Designing a minibinder for a CULT domain-containing protein

The target was a CULT domain-containing protein from Pseudomonadota, possibly just one domain of it: MQFVLNHYWFKKNEFETDKRFREERKEDLAKERSKKILCKYCKNHITNMDDAILVEDKHTHTFSNPAGYIYTINCYQSAPGCLVAGESTDEFSWFKGYDWQLAFCNSCHEHLGWLFTNGQQFYALISDRLSQDV

We began with this 69-residue minibinder: NERLERFRRLAVPFLERLGRERDPERRRAIAREMAEKVAEFGPGVPDEDGLERFARRVSRALAEVLAAQ

Backbone model:
Amino acid sequence: MQFVLNHYWFKKNEFETDKRFREERKEDLAKERSKKILCKYCKNHITNMDDAILVEDKHTHTFSNPAGYIYTINCYQSAPGCLVAGESTDEFSWFKGYDWQLAFCNSCHEHLGWLFTNGQQFYALISDRLSQDV
Amino acid sequence: NERLERFRRLAVPFLERLGRERDPERRRAIAREMAEKVAEFGPGVPDEDGLERFARRVSRALAEVLAAQ
Repeated sequence: MQFVLNHYWFKKNEFETDKRFREERKEDLAKERSKKILCKYCKNHITNMDDAILVEDKHTHTFSNPAGYIYTINCYQSAPGCLVAGESTDEFSWFKGYDWQLAFCNSCHEHLGWLFTNGQQFYALISDRLSQDV
Repeated sequence: NERLERFRRLAVPFLERLGRERDPERRRAIAREMAEKVAEFGPGVPDEDGLERFARRVSRALAEVLAAQ
């Protein structure tokens, strides 16, 4: 009796804990993917976590500019909060086979990164010029 | 945005100065000066042959953003 009741109680609690853990995990993932990505300087809505993609198997890349600048960028499929400007060119591109154009915040016009294009496109946005919705 | 405004104020005079200069050595010097000032905007840094194209493209982009205001 006591041993059987303890086993049933343990199995029931384990199931409820597993179910609760799975539901909390799903909710956390949904909340994470729905987070807005904002311009750090003016809080304009730039893109979403749902728009995050992998380029060359990574979401985040760090590149050195020989002029002494270091960029850590995050990749997004779309960034409707960006204003893209300038002629497209493949010269000096970090991503082989892609042309690039400058991308700015469409509200405060701060330089946020680049649009890369090669039949397909993605935005490489400078991570320390973005913030997440709080 | 005071930082970007500084670059925008450089871009139009640079494009005008470059457009009037016909001497290859003077064009190269003008382009090098501007390429150094706007180097942060490129995903790479041009070699000697690419300085003018880089400086011009970045400056046009900055001027376009200024005009959109």

The site centred on the target's aromatic residues F92, W94, W100 and W114, with E87, E91 and E110 supplying negative charge. The binder met it with three helices and the loop between the second and third. Every structure and binding outcome here was computed, and nothing was measured. Each variant was made by mutating the best binder so far, the incumbent, and was compared against it.

The first variant carried N1Y, G44S, A61S and L62I. The old residues, in that order, hydrogen-bonded to target E110, grazed the aromatic patch, and rested on target A85 and F104. In summary, the prediction was a large setback. No reliable binding pose emerged, so contacts could not explain it.

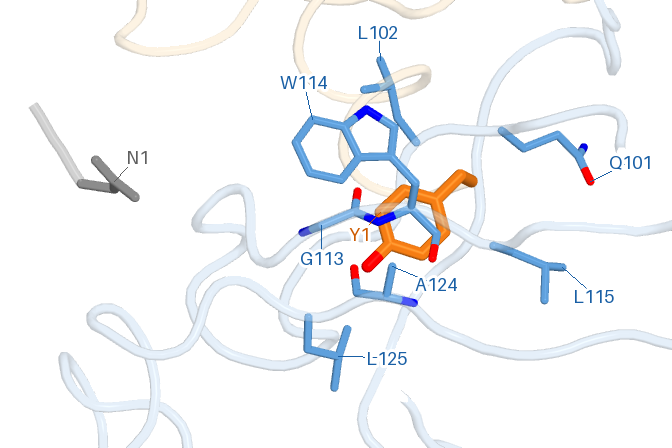
N1Y overlaid on the earlier pose near target L102 and W114, with the old side chain gray, the new one orange and target residues blue. The close-ups each come from a single predicted structure, whose polar contacts are dashed; the text goes by what most predictions agree on, which may be fewer bonds.

Next came R3F, E40L, P43L and R53Y. The arginines had paired with target E110 and E91, the glutamate lay against target Y69, and the proline sat among the target's tryptophans. Predicted binding deteriorated sharply versus the incumbent. The pose was uncertain, perhaps because salt bridges and proline packing were removed together.

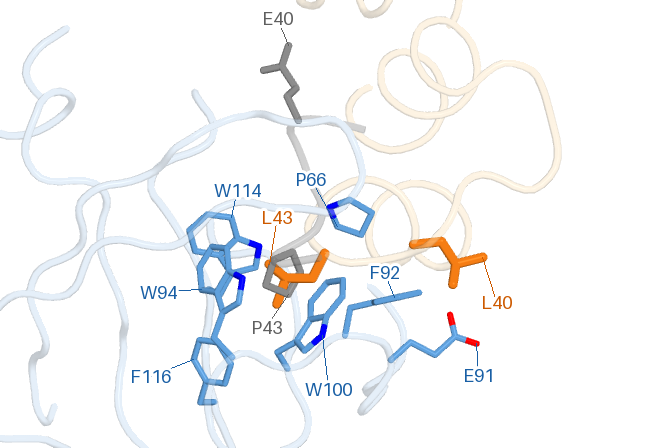
P43L and E40L, with target W94, W100 and W114.

Consider G42A, at a loop glycine whose backbone hydrogen-bonded to target N65. It improved predicted binding and became the incumbent. That bond survived, binder P43 gained a backbone-to-backbone hydrogen bond with target W94, and binder F54 and V58 reached target W100 and L102. Alanine is less flexible than glycine, so it may have steadied the loop and seated its neighbours better.

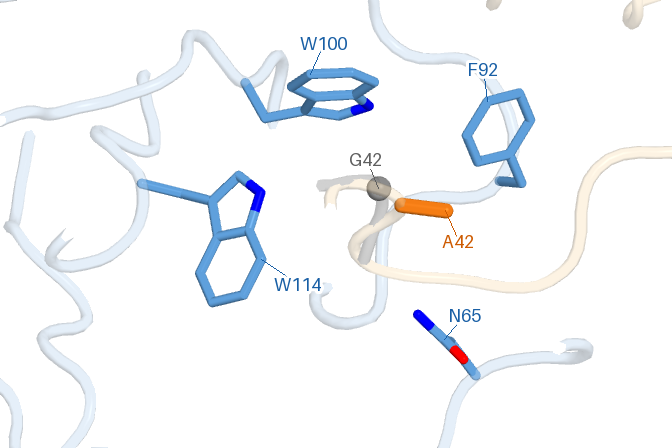
G42A, with target N65, F92, W100 and W114.

R3N, F54L, R60Y and E64H changed residues that paired with target E110, leaned on target F92 and W100, paired with target E87, and bonded to the backbone of target G86. So here was the deal: this variant was predicted to bind far worse. The new asparagine and leucine only brushed their partners, the tyrosine made no lasting contact, and the histidine met target A85. Lost salt bridges and aromatic packing probably both contributed.

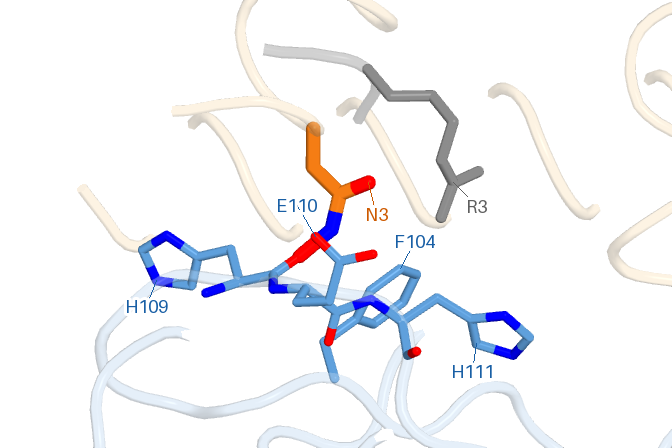
R3N near target H109 and E110, with the old binder overlaid on the new pose.

A39N and A42S altered residues whose backbones bonded to target N65, while the accompanying V45F and Q69T altered contacts with target P66 and H109. The computed verdict was a large setback. Most contacts persisted, but binder position 69 lost its hydrogen bond and binder P46 left target P66. Those modest changes hardly explained so large a drop.

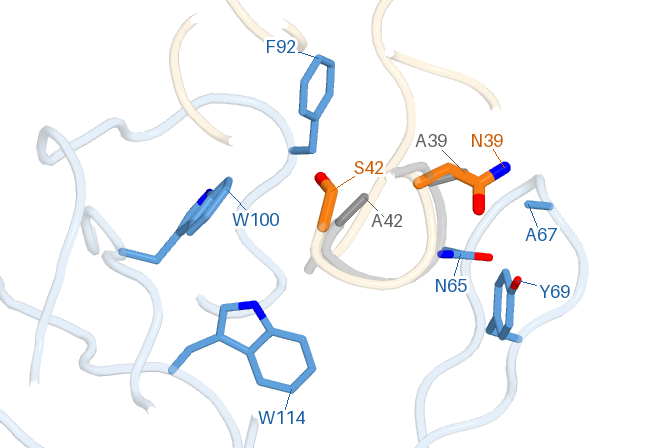
A42S and A39N, with target N65, A67 and Y69.

Then came E33D, E40P, F54Y and R57V. Binder E33 had no steady contact, E40 met target Y69 and Y71, and binder F54 met target F92 and W100. Binder R57 touched target T89 and paired with target E91. Predicted binding improved over the incumbent, and all four were carried forward. The proline and tyrosine kept the old contacts, the valine lay against target E87 and T89, and binder R53 traded its salt bridge for hydrogen bonds to target S88 and T89. Proline may have stiffened the approach to the loop, though no mutation was isolated.

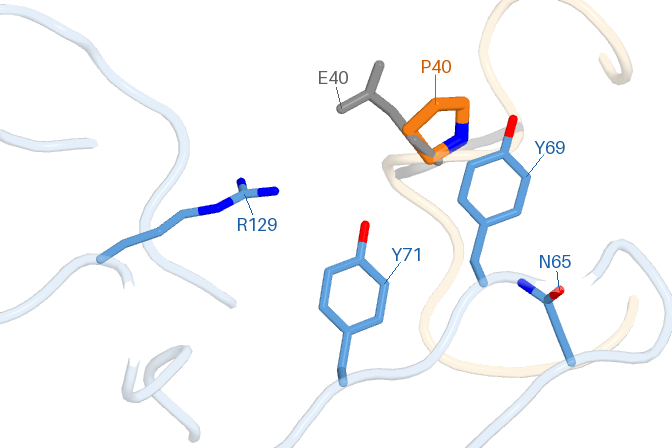
E40P, with target N65, Y69 and Y71.

Take A31E, at a second-helix position with no steady target contact. It left predicted binding about the same and was not kept. Some contacts shifted elsewhere, but the glutamate found no partner either, which probably explained the indifference.

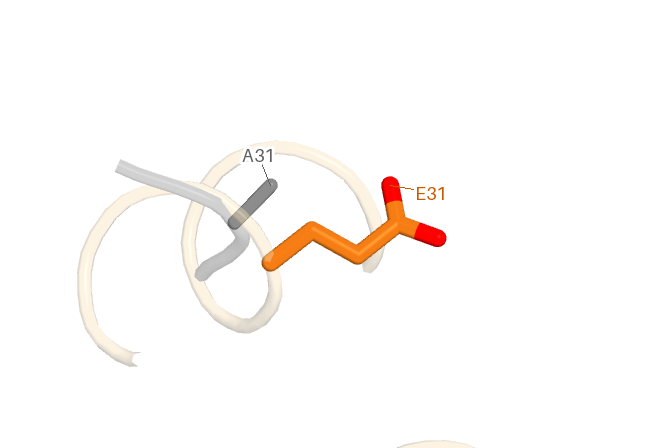
A31E, with no target residue close enough to draw.

A42Q and G44V both fell in the loop, where the alanine now grazed target N65, W94 and W114, and the glycine shared a backbone hydrogen bond with target F92. This variant was expected to bind far worse. It could not be placed confidently, suggesting that the loop had little tolerance for added bulk.

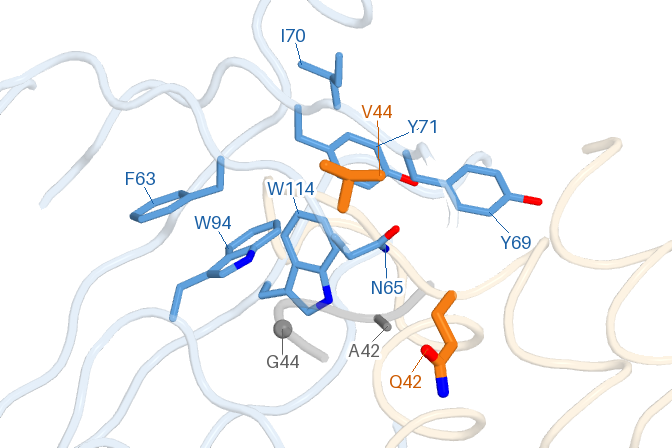
G44V and A42Q overlaid on the earlier pose, near target N65, W94 and W114.

L4I, A39R, P43A and R53Y followed. The leucine had touched target F104 and H109, the alanine skimmed target N65, the proline nestled among the tryptophans, and the arginine bonded to target S88 and T89. In short, the prediction was a major setback. No dependable pose remained, and losing the proline ring was one plausible cause.

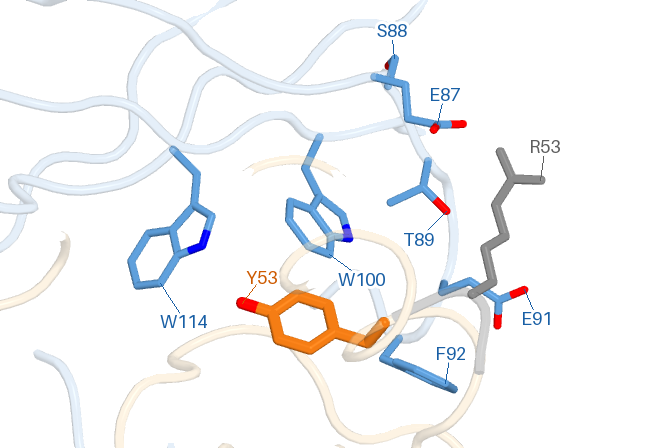
R53Y overlaid on the earlier pose, near target S88, T89 and E91.

V58R and V65E replaced third-helix valines, the first resting on target L102 and the second on target L83, F104 and H109. Modelled binding fell far below the incumbent's. The pose was unresolved, probably because charges are costly to bury against a largely nonpolar surface.

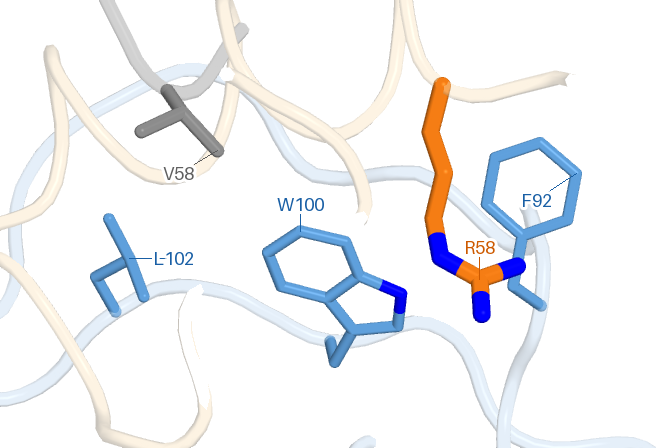
V58R overlaid on the earlier pose, near target F92, W100 and L102.

Now consider P46R and V57A, where the proline had touched target F92 and the valine target E87 and T89. The pair worsened predicted binding. Both new residues kept those partners, while binder R53 swapped its hydrogen bonds back for a salt bridge to target E91. A looser loop or thinner packing might have been responsible.

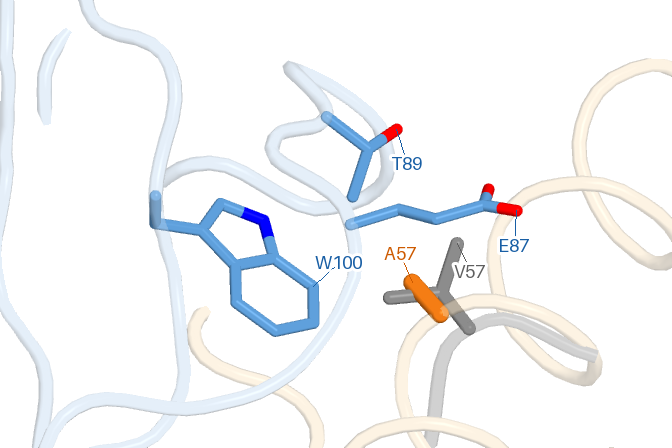
V57A, with target E87, T89 and W100.

A39S and Y54R changed an alanine skimming target N65 and a tyrosine lying on target F92 and W100. Here was the upshot: far weaker predicted binding. The serine's backbone bonded to target N65 and the arginine paired with target E91, but the aromatic packing vanished, and binder G44 and P46 lost contacts with target F92. The new salt bridge apparently could not replace the ring.

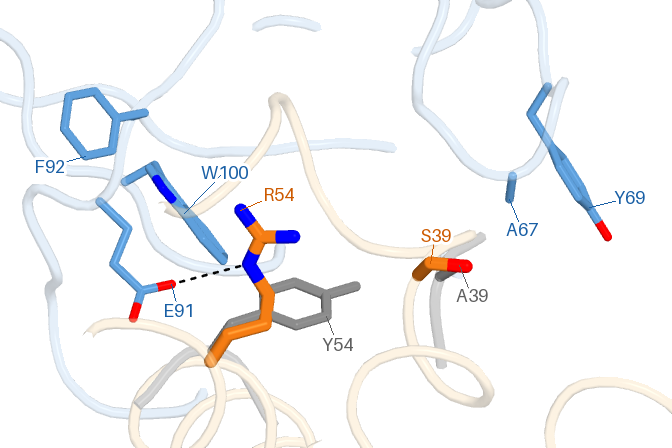
Y54R and A39S, with target E91, F92 and W100.

Next were L4F, P46R, R53E and L62Y. Both leucines had touched target F104, the proline met target F92, and the arginine bonded to target S88 and T89. The computed result was a large setback. Much of the packing remained, but binder E53 sat near the like-charged target E91, and binder F41 left target L102. Repulsion or the bulkier rings may have hurt.

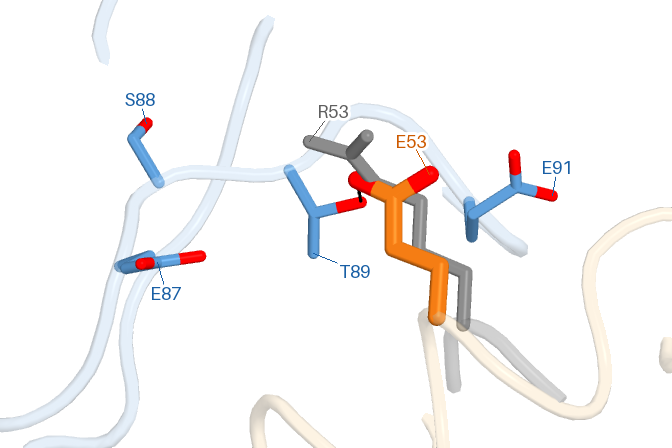
R53E, with target E87, S88, T89 and E91.

P43K, R60H, A61Q and Q69L altered the proline among the tryptophans, a salt bridge to target E87, packing against target A85, and a hydrogen bond to target H109. Predicted binding deteriorated steeply against the incumbent. No trustworthy pose emerged. Lysine may have fitted the proline's pocket poorly, though the other mutations could share the blame.

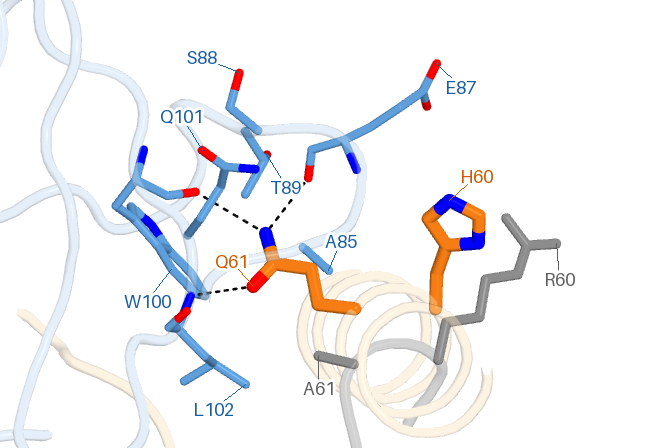
A61Q and R60H, with target A85, E87 and L102.

Consider G19A and L51V, at a glycine with no steady target contact and a leucine that only brushed target F92. Together they improved predicted binding, giving a new incumbent. Neither new residue held a target contact. Elsewhere, binder N1 moved its hydrogen bonding from target E110 to the backbone of target H109, binder R3 bonded to target Y41, and binder R53 lost its hydrogen bonds. The benefit was probably indirect, perhaps from alanine stabilizing the first helix.

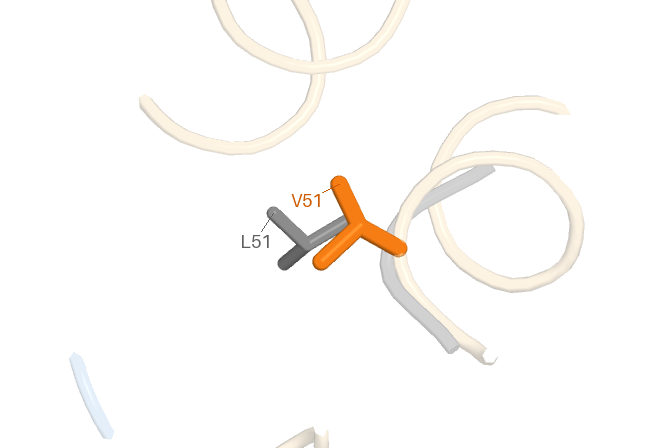
L51V, with no target residue near enough to show.

G50A added a methyl group to a third-helix glycine that grazed target E91 and F92. So here was the deal: it was predicted to bind worse. The alanine packed against both residues, while binder N1 lost its bonds to the backbone of target C108 and H109 and regained one to target E110. The extra bulk may have nudged the binder out of position.

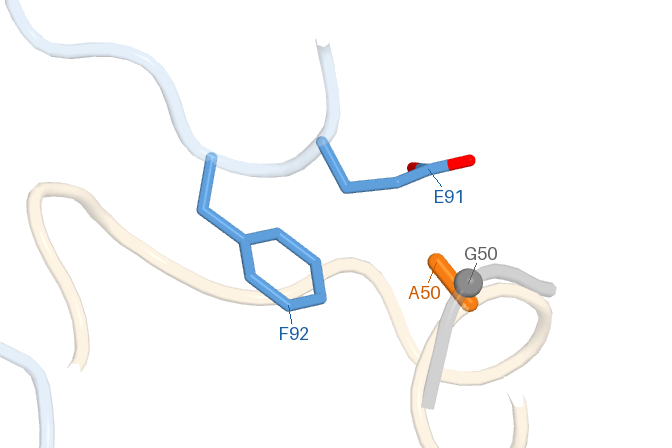
G50A, with target E91 and F92.

R3L, F41W, R53Y and V58L came together. The arginines had paired with target E110 and E91, the phenylalanine lay on target L102 and H111, and the valine on target W100 and L102. In summary, this was a large predicted setback. The binder had no convincing placement, possibly because larger side chains crowded the interface as the salt bridges disappeared.

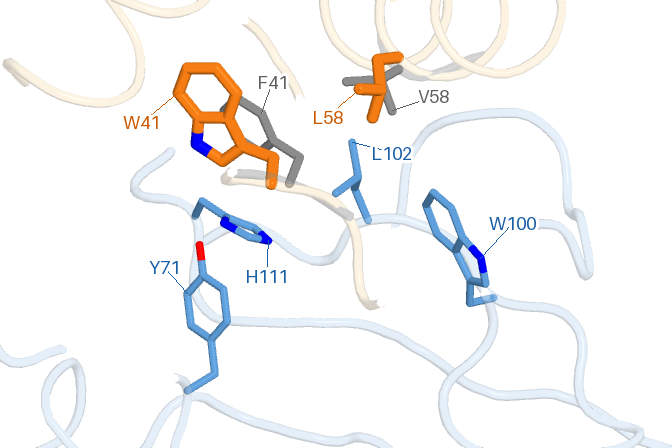
F41W and V58L, with target W100, L102 and H111.

A42D, P43L, V45A and V57M changed residues that bonded to target N65, filled the tryptophan pocket, grazed target P66 and F92, and rested on target E87 and T89. Computed binding dropped far below the incumbent's. The pose was uncertain, as with every variant replacing binder P43, which suggested that the proline's fit mattered.

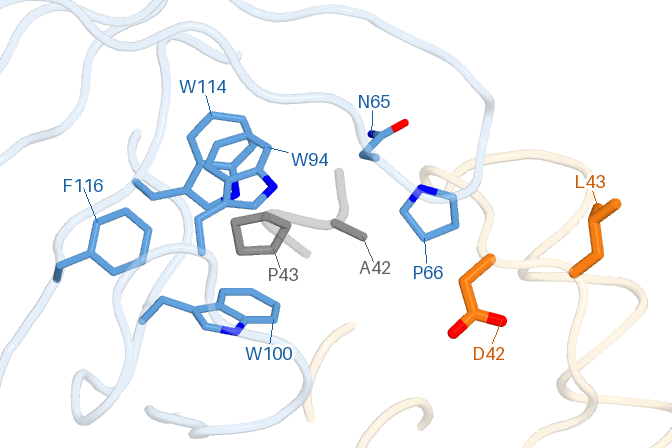
P43L and A42D overlaid on the earlier pose, near target N65, W94, W100 and W114.

The best design overall carried G19A, E33D, E40P, G42A, L51V, F54Y and R57V, and was predicted to bind far better than the start, with a confidently modelled interface. Its sequence was: NERLERFRRLAVPFLERLARERDPERRRAIARDMAEKVAPFAPGVPDEDGVERYARVVSRALAEVLAAQ

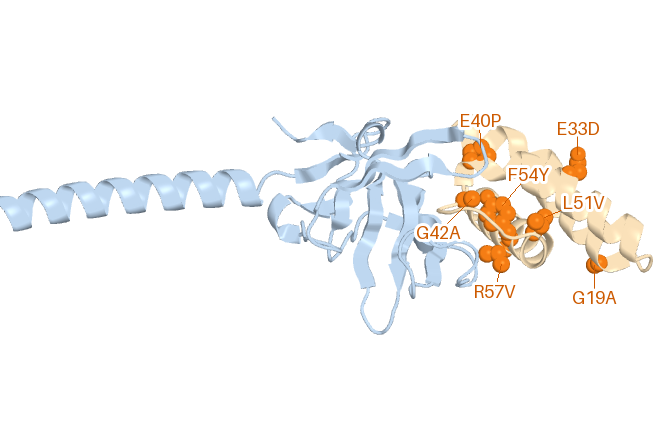
The final complex, with the target pale blue, the binder pale orange and side chains that differ from the start as orange spheres.

So what did this target want? The predictions favored a compact binder loop, with alanine at 42, glycine at 44, and proline at 43 set against target W94, W100, W114 and F116. Around it, they favored phenylalanine at binder position 41, an aromatic ring at 54 against target F92 and W100, and modest nonpolar side chains at binder positions 57, 58, 61, 62 and 65. At the edges, they favored keeping binder R3 and R53 opposite target E110 and E91.

They disfavored bulk or charge in the loop, charge on the third helix's nonpolar face, and even alanine at binder position 50. Among these interface preferences, only alanine over glycine at 42 and glycine over alanine at 50 rested on single mutations. The rest were inferred from predicted contacts and from mutations made together.